Mutating a minibinder against a bacterial ArsR-type helix-turn-helix protein

Target sequence: MVDVDDALLPVHQHDPETLGMVREHLLSAEIADRVAGVFWSLADPTRARIVHALTFAELCNADIAELVGLTESAVSHQMRELRLLNIVSAQRHGRMVFYRLNDTHVRHIFEDTLRHVQEDLE

Starting binder sequence: SPMLGLSPDEFKRLTPAFFAFIEGLEARARRLPDGDPEANRIYETIDALEDEFFRGAAEWMRARAQ

Predicted complex (target, then binder):
Amino acid sequence: MVDVDDALLPVHQHDPETLGMVREHLLSAEIADRVAGVFWSLADPTRARIVHALTFAELCNADIAELVGLTESAVSHQMRELRLLNIVSAQRHGRMVFYRLNDTHVRHIFEDTLRHVQEDLE
Amino acid sequence: SPMLGLSPDEFKRLTPAFFAFIEGLEARARRLPDGDPEANRIYETIDALEDEFFRGAAEWMRARAQ
């Protein structure tokens, strides 16, 4: 039962039972950072195309650069961020570096998002 | 891991410094002929350094989540 004083207060001073329930289930800051990282990996058209390409195959830096129209240096910067987020992993073969998607969840989120977008265009 | 004692500010400063060092090594290796034994040793060094760095970064992030 909501107290009459609670009904007269601003929203941020809401029912303590509701706030307690939300607090109990709210994401930790660490988990929220990981969730944000997954969406960051897709929040740019060029990164989305990179992730899409990597769903098909492991690709080297030069191939990614050609496919998405970036310099190899720009690709390297993008891959460092994705590696820090544990979204991609790298394997070096001499002067070539090959990248692969490391996170199964990113693959599934991307595929679901793509399916949704394609349905809206049909 | 040596990275576990880093503050967030120290970790943020370490990351670009590490990759600037790696870029320097890559530039030196690319000036050598393909297959040159020295270039191959540099690439192996880069690989080992990056493996250690990303492993330490993951450990650092996990420690802060606890």
């Amino acid at each position: 039962m909501v107290d009459v004083d609670d009904a007269l207060l601003p929203v941020h001073q809401h029912d303590p039972e509701t706030l307690g329930m939300v607090r109990e289930h709210l994401l930790s800051a660490e988990i929220a950072d990981r969730v944000a990282g997954v969406f960051w990996s897709l929040a740019d058209p060029t990164r989305a195309r990179i992730v899409h390409a990597l769903t098909f195959a492991e690709l080297c830096n030069a191939d990614i650069a050609e496919l998405v129209g970036l310099t190899e240096s720009a690709v390297s910067h993008q891959m460092r961020e994705l590696r820090l987020l544990n979204i991609v992993s790298a394997q070096r073969h001499g002067r070539m570096v090959f990248y692969r998607l490391n996170d199964t969840h990113v693959r599934h989120i991307f595929e679901d998002t793509l399916r949704h977008v394609q349905e809206d265009l049909e | 891991s040596p990275m576990l004692g880093l503050s967030p500010d120290e970790f943020k400063r370490l990351t670009p410094a590490f990759f600037a060092f790696i870029e320097g090594l890559e530039a030196r290796a690319r000036r050598l002929p393909d297959g040159d034994p020295e270039a191959n040793r540099i690439y192996e060094t880069i690989d080992a350094l990056e493996d250690e760095f990303f492993r330490g970064a993951a450990e650092w992030m996990r420690a802060r989540a606890q």

The target is a bacterial HTH ArsR-type domain-containing protein, and the binder is a 66-residue miniprotein with two helices. The site includes target R80, R83 and L84 on a helix, R92 on a strand, and G94 and R95 in a loop. Below, residues belong to the binder unless marked as the target's. The structures and the effect of every mutation are inferred by computation, not measured.

1. F54Y adds a hydroxyl to a helix 2 ring that packs against target R83 and L84. The mutation is predicted to shift binding favorably, and it is kept. Y54 packs against the same two residues, so the contacts do not explain the gain, although a ring with a polar tip plausibly suits this partly charged surface.

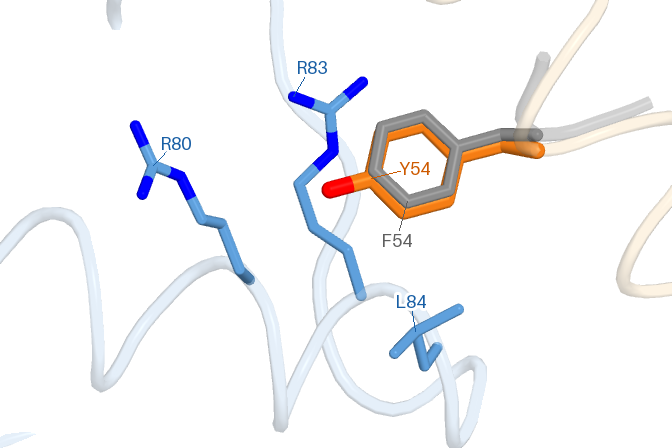
F54Y beside target R80, R83 and L84, with the old side chain gray, the new one orange and target residues blue. The close-ups each come from a single predicted structure, whose polar contacts are dashed; a bond that most other predictions lack is treated as absent in the text.

2. A29D/P33W changes a helix 1 residue and a loop residue that both graze target R95. The predicted verdict is a large loss, and the pair is dropped. No reliable bound arrangement emerges. Replacing proline with bulky tryptophan may disturb the loop, but the aspartate could also be responsible.

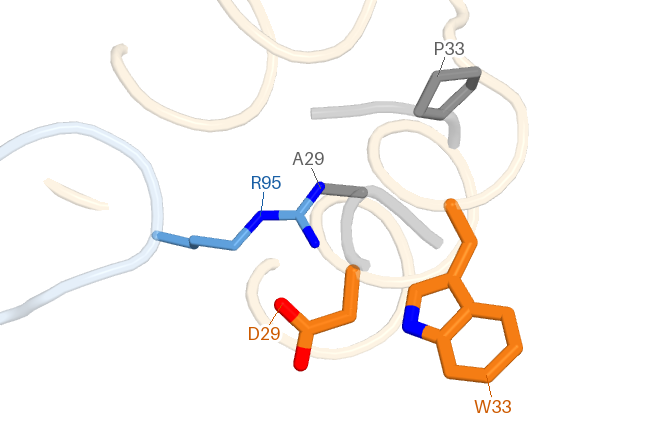
A29D/P33W near target R95, overlaid on the earlier design's pose.

3. In T15V/D47E/M61K, T15 grazes target L84, D47 lies against target R92, and M61 packs on target L84 while its backbone hydrogen-bonds to target R34. The predicted effect on binding is about neutral, so the best design so far stands. V15 still grazes target L84, and K61 hydrogen-bonds to that residue's backbone, but E47 only brushes target R92. Small gains and losses may cancel.

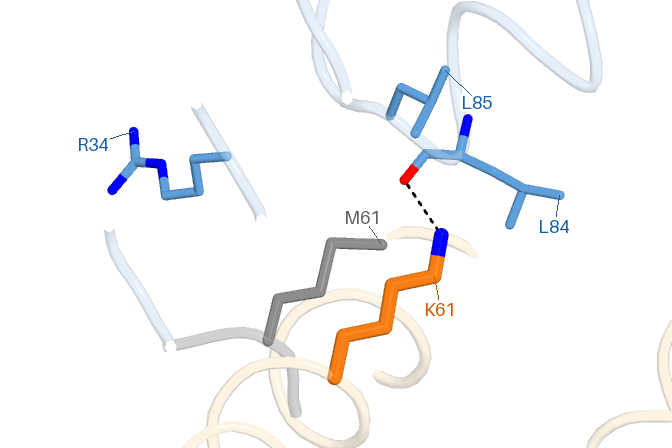
M61K with target R34, L84 and L85.

4. Y54R/A57G replaces the ring lying on target R83 and L84, along with an alanine that brushes target L84. Predicted binding shifts sharply for the worse, and neither mutation is kept. The complex cannot be modelled with confidence. Arginine brings positive charge toward target R83, and glycine tends to loosen a helix, so either could contribute.

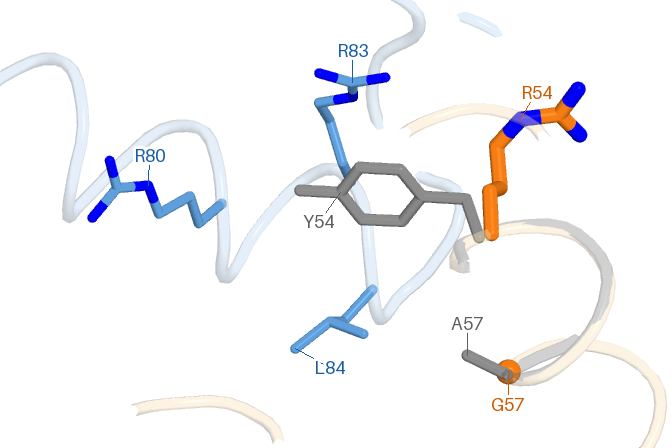
Y54R/A57G overlaid on the earlier pose, with target R80, R83 and L84.

5. I22A/D47E/M61K shortens I22, which has no lasting target contact, and revisits D47 at target R92 and M61 at target R34 and L84. The computed verdict is a gain, and all three are carried forward. A22 brushes target R80, E47 packs on target R92, and K61 hydrogen-bonds to the target L84 backbone. The salt bridge to target R80 passes from E23 to E26, while E23 reaches target H77 and F19 meets target E81. Comparison with step 3 suggests that alanine lets helix 1 settle differently, though the absence of T15V may also matter.

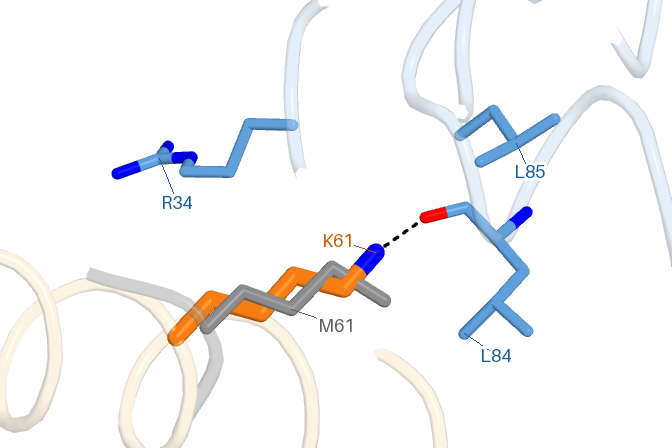
M61K among target R34, L84 and L85.

6. T15D/E23Y alters T15, now resting on target L84, and E23, which hydrogen-bonds to target H77. The binding prediction is strongly unfavorable, and the pair is discarded. No dependable pose is found. A charge beside the target's leucine may be costly, as may a large ring in place of the glutamate.

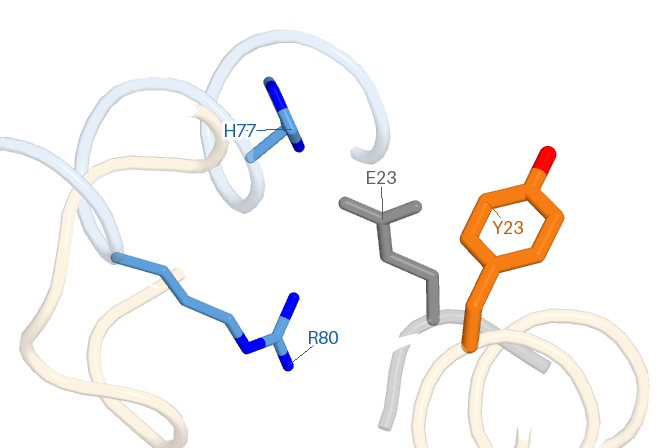
E23Y overlaid on the earlier pose, near target H77 and R80.

7. P16S/I46L changes a helix 1 proline with no steady target contact and an isoleucine that grazes target R80 and R92. Together they move predicted binding in a favorable direction, and both are kept. S16 makes no steady contact either, but L46 packs on target R92 and F11 gains target L84. Leucine may fit the arginine's nonpolar stem better, or removing proline may relax the helix.

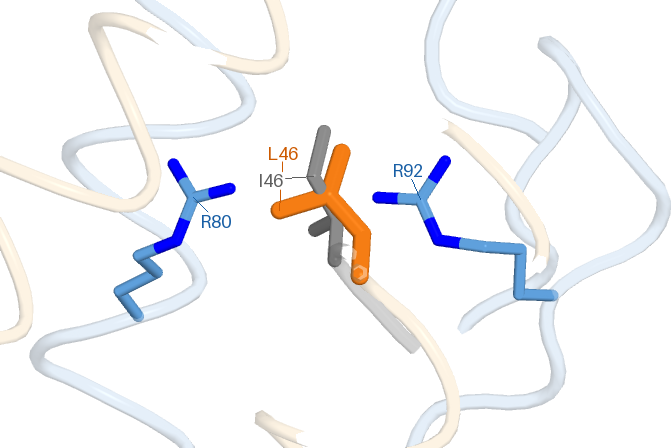
I46L beside target R80 and R92.

8. E26L replaces the glutamate that forms salt bridges with both target R80 and R92. The modelled result is a large loss, so E26 stays. The variant has no convincing bound pose. This single mutation suggests that a negative charge between the two arginines anchors the interface, a role leucine cannot fill.

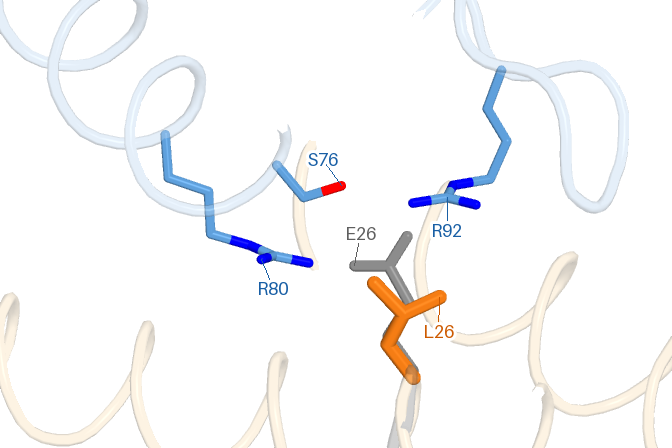
E26L overlaid on the earlier pose, with target S76, R80 and R92.

9. F21K/L32Y changes F21, which has no regular target contact, and L32, which brushes target R95. Here the computed verdict is favorable, and the pair joins the best design so far. Neither new side chain holds a target contact. Elsewhere A22 packs on target R80, while F19 loses target L84, E23 its hydrogen bond to target H77, and E50 a salt bridge to target R80. These changes do not readily explain the gain.

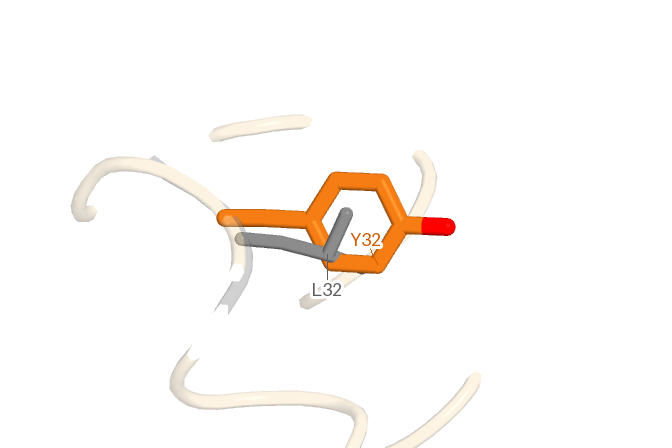
L32Y, with no target residue close enough to draw.

10. E23N/E26I removes two acids: E23 now only grazes target R80, while E26 bridges target R80 and R92 and hydrogen-bonds to target S76. The pair is expected to weaken binding greatly and is set aside. The model finds no trustworthy placement. Given step 8, losing the E26 charge is probably enough to account for this.

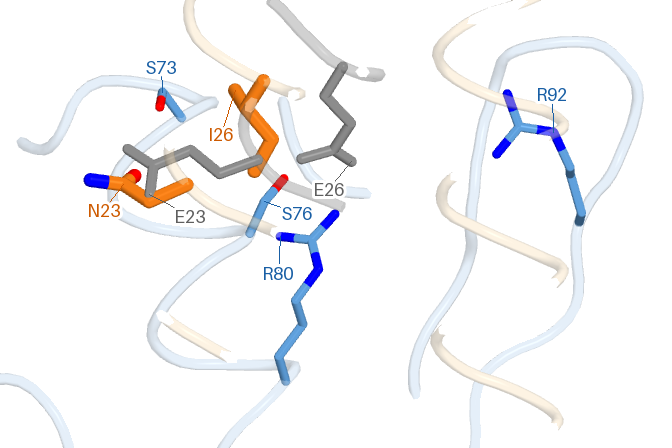
E23N/E26I with target S73, S76, R80 and R92.

11. In F19L/E47Q/K61A, F19 packs on target R80 and E81, E47 lies on target R92, and K61 hydrogen-bonds to target R34 and L84. The predicted verdict is a heavy loss, and none is kept. L19 retains only target R80, and A61 merely brushes target R34. Q47 hydrogen-bonds to target Q91 and the target R92 backbone, which apparently cannot offset what the three mutations give up.

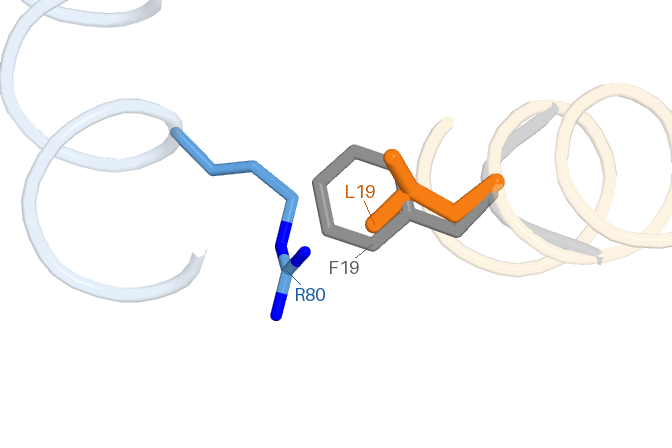
F19L near target R80, with the old binder overlaid on the new pose.

12. Y54R alone replaces a tyrosine that now hydrogen-bonds to the target R80 backbone as well as packing on target R83 and L84. The outlook for computed binding is very unfavorable, so Y54 remains. R54 still touches target L84 but sits close to the like charge of target R83. Helix 1 contacts rearrange, and L46 leaves target R92. Repulsion and the missing ring are the likely causes, and could also explain step 4.

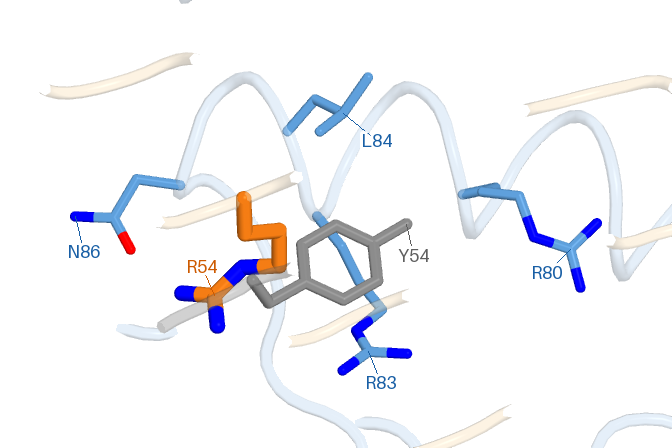
Y54R with target R80, R83, L84 and N86.

13. F19A/A22G/K61A trims F19 at target R80 and E81, A22 at target R80, and K61 at target R34 and L84. Predicted binding falls steeply, and the set is dropped. A19 keeps only target R80, G22 has no stable contact, and A61 just grazes target R34. E26 and Y54 also lose their polar bonds to target R80, suggesting that the surrounding packing helps hold those bonds in place.

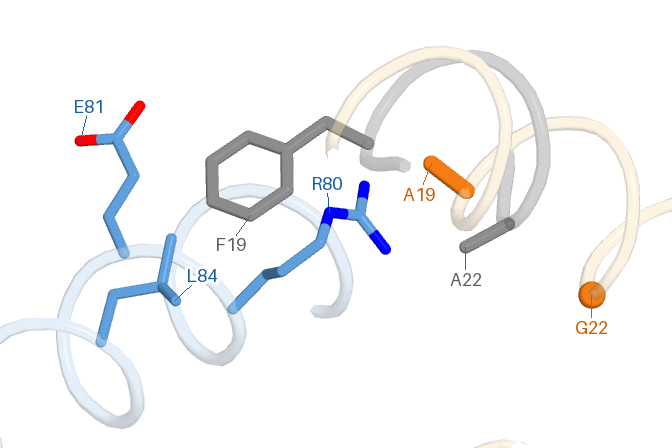
F19A/A22G beside target R80, E81 and L84.

14. E47L/K61F/A65K changes E47 on target R92, K61 with its hydrogen bonds to target R34 and L84, and A65, which grazes target E30 and R34. The computed verdict is roughly neutral, and the mutations are not adopted. L47 packs on target R92, F61 packs on target L84, and K65 makes no steady contact. Nonpolar packing appears able to substitute at positions 47 and 61.

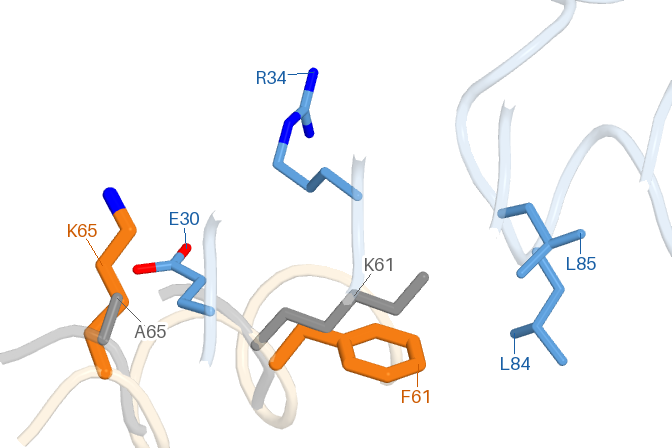
K61F/A65K with target E30, R34, L84 and L85.

15. F11Y/F19W enlarges two rings, F11 on target L84 and F19 on target R80 and E81. For this pair, the prediction is markedly unfavorable, and both phenylalanines stay. Y11 only brushes target L84, and W19 loses target E81. A22 comes away from target R80, whose salt bridge returns from E26 to E23. The larger rings may push helix 1 out of its preferred position, despite new contacts at target R92 and R95.

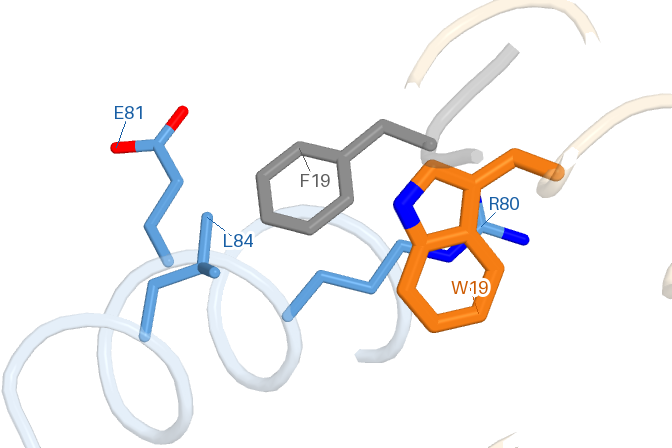
F19W beside target R80, E81 and L84.

16. F19K/E26Q replaces the ring on target R80 and E81 and the acid held by target S76, R80 and R92. Binding is predicted to shift far in the unfavorable direction, and the pair is discarded. No confident complex results. Glutamine keeps glutamate's shape without its charge, which fits step 8, but a lysine beside target R80 could be damaging too.

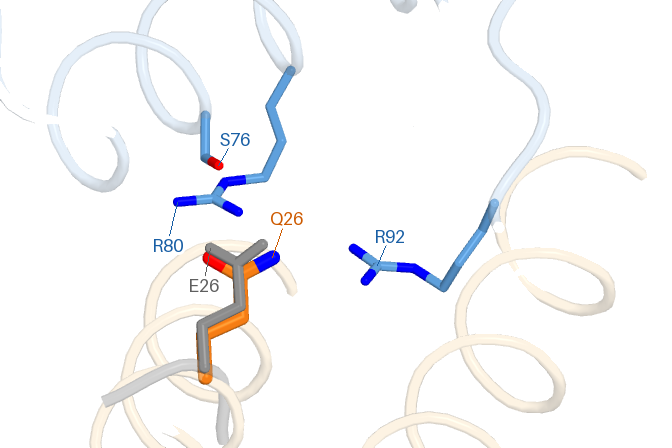
E26Q overlaid on the earlier pose, with target S76, R80 and R92.

17. L46E/E50W changes two neighbors of target R92: L46 packs against it, and E50 forms a salt bridge with it. The modelled verdict is a large loss, so neither is kept. The binder's placement becomes uncertain. Although an acid and a nonpolar group are still on offer, their positions are exchanged, and the arginine probably needs each in a particular place.

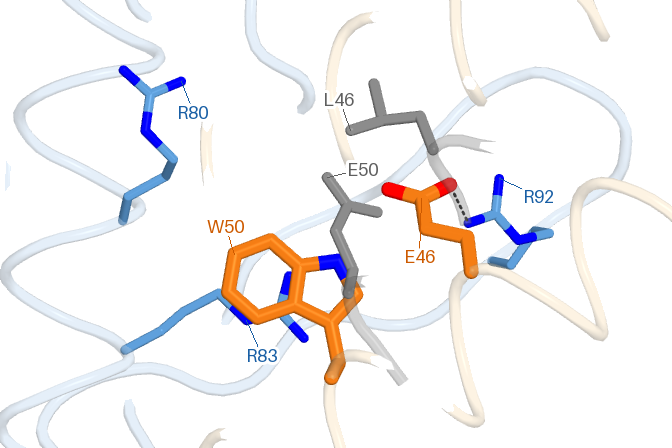
L46E/E50W with target R80, R83 and R92.

18. E23R/R64K alters two lightly engaged residues, E23 near target R80 and R64 near target E30. The expected effect on binding is strongly unfavorable, and the pair is dropped. No reliable pose is obtained. Reversing the charge beside target R80 seems a likelier cause than the conservative lysine, although neither is tested alone.

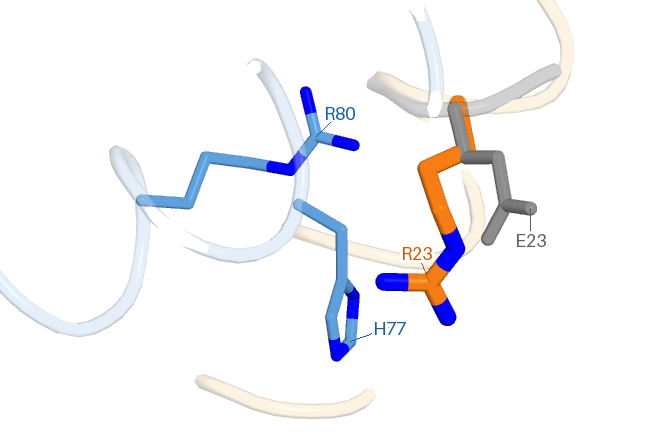
E23R overlaid on the earlier pose, near target H77 and R80.

The best design overall comes from step 9 and carries P16S/F21K/I22A/L32Y/I46L/D47E/F54Y/M61K. It is predicted to bind far better than the starting design, with a confidently modelled interface.

Final binder sequence: SPMLGLSPDEFKRLTSAFFAKAEGLEARARRYPDGDPEANRIYETLEALEDEFYRGAAEWKRARAQ

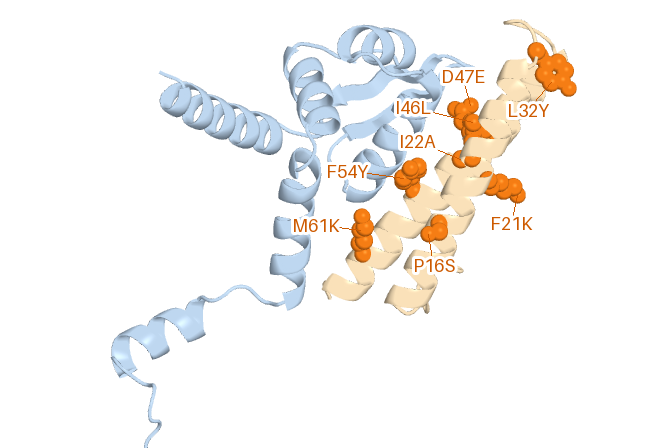
The final complex, with the target pale blue, the binder pale orange and side chains that differ from the start as orange spheres.

The predictions favor a binder that meets this target's arginines with both negative charge and close packing. The clearest preferences are for glutamate at position 26, between target R80 and R92, and tyrosine at 54, against target R83 and L84. Evidence from combined mutations supports phenylalanine at 19 and a small alanine at 22 by target R80, and leucine at 46 with glutamate at 50 by target R92. In the final model, F11 and F53 cover target L84, while R30, D34 and Y43 surround target R95, with R30 also pairing with target E72. Positions 47 and 61 appear to accept either charged or nonpolar side chains long enough to reach the target.

The predictions disfavor removing the charge at 26 and placing arginine at 54. With less certainty, they also argue against positive charge at 19 or 23, a smaller or larger side chain at 19, and glycine within the contacting helices.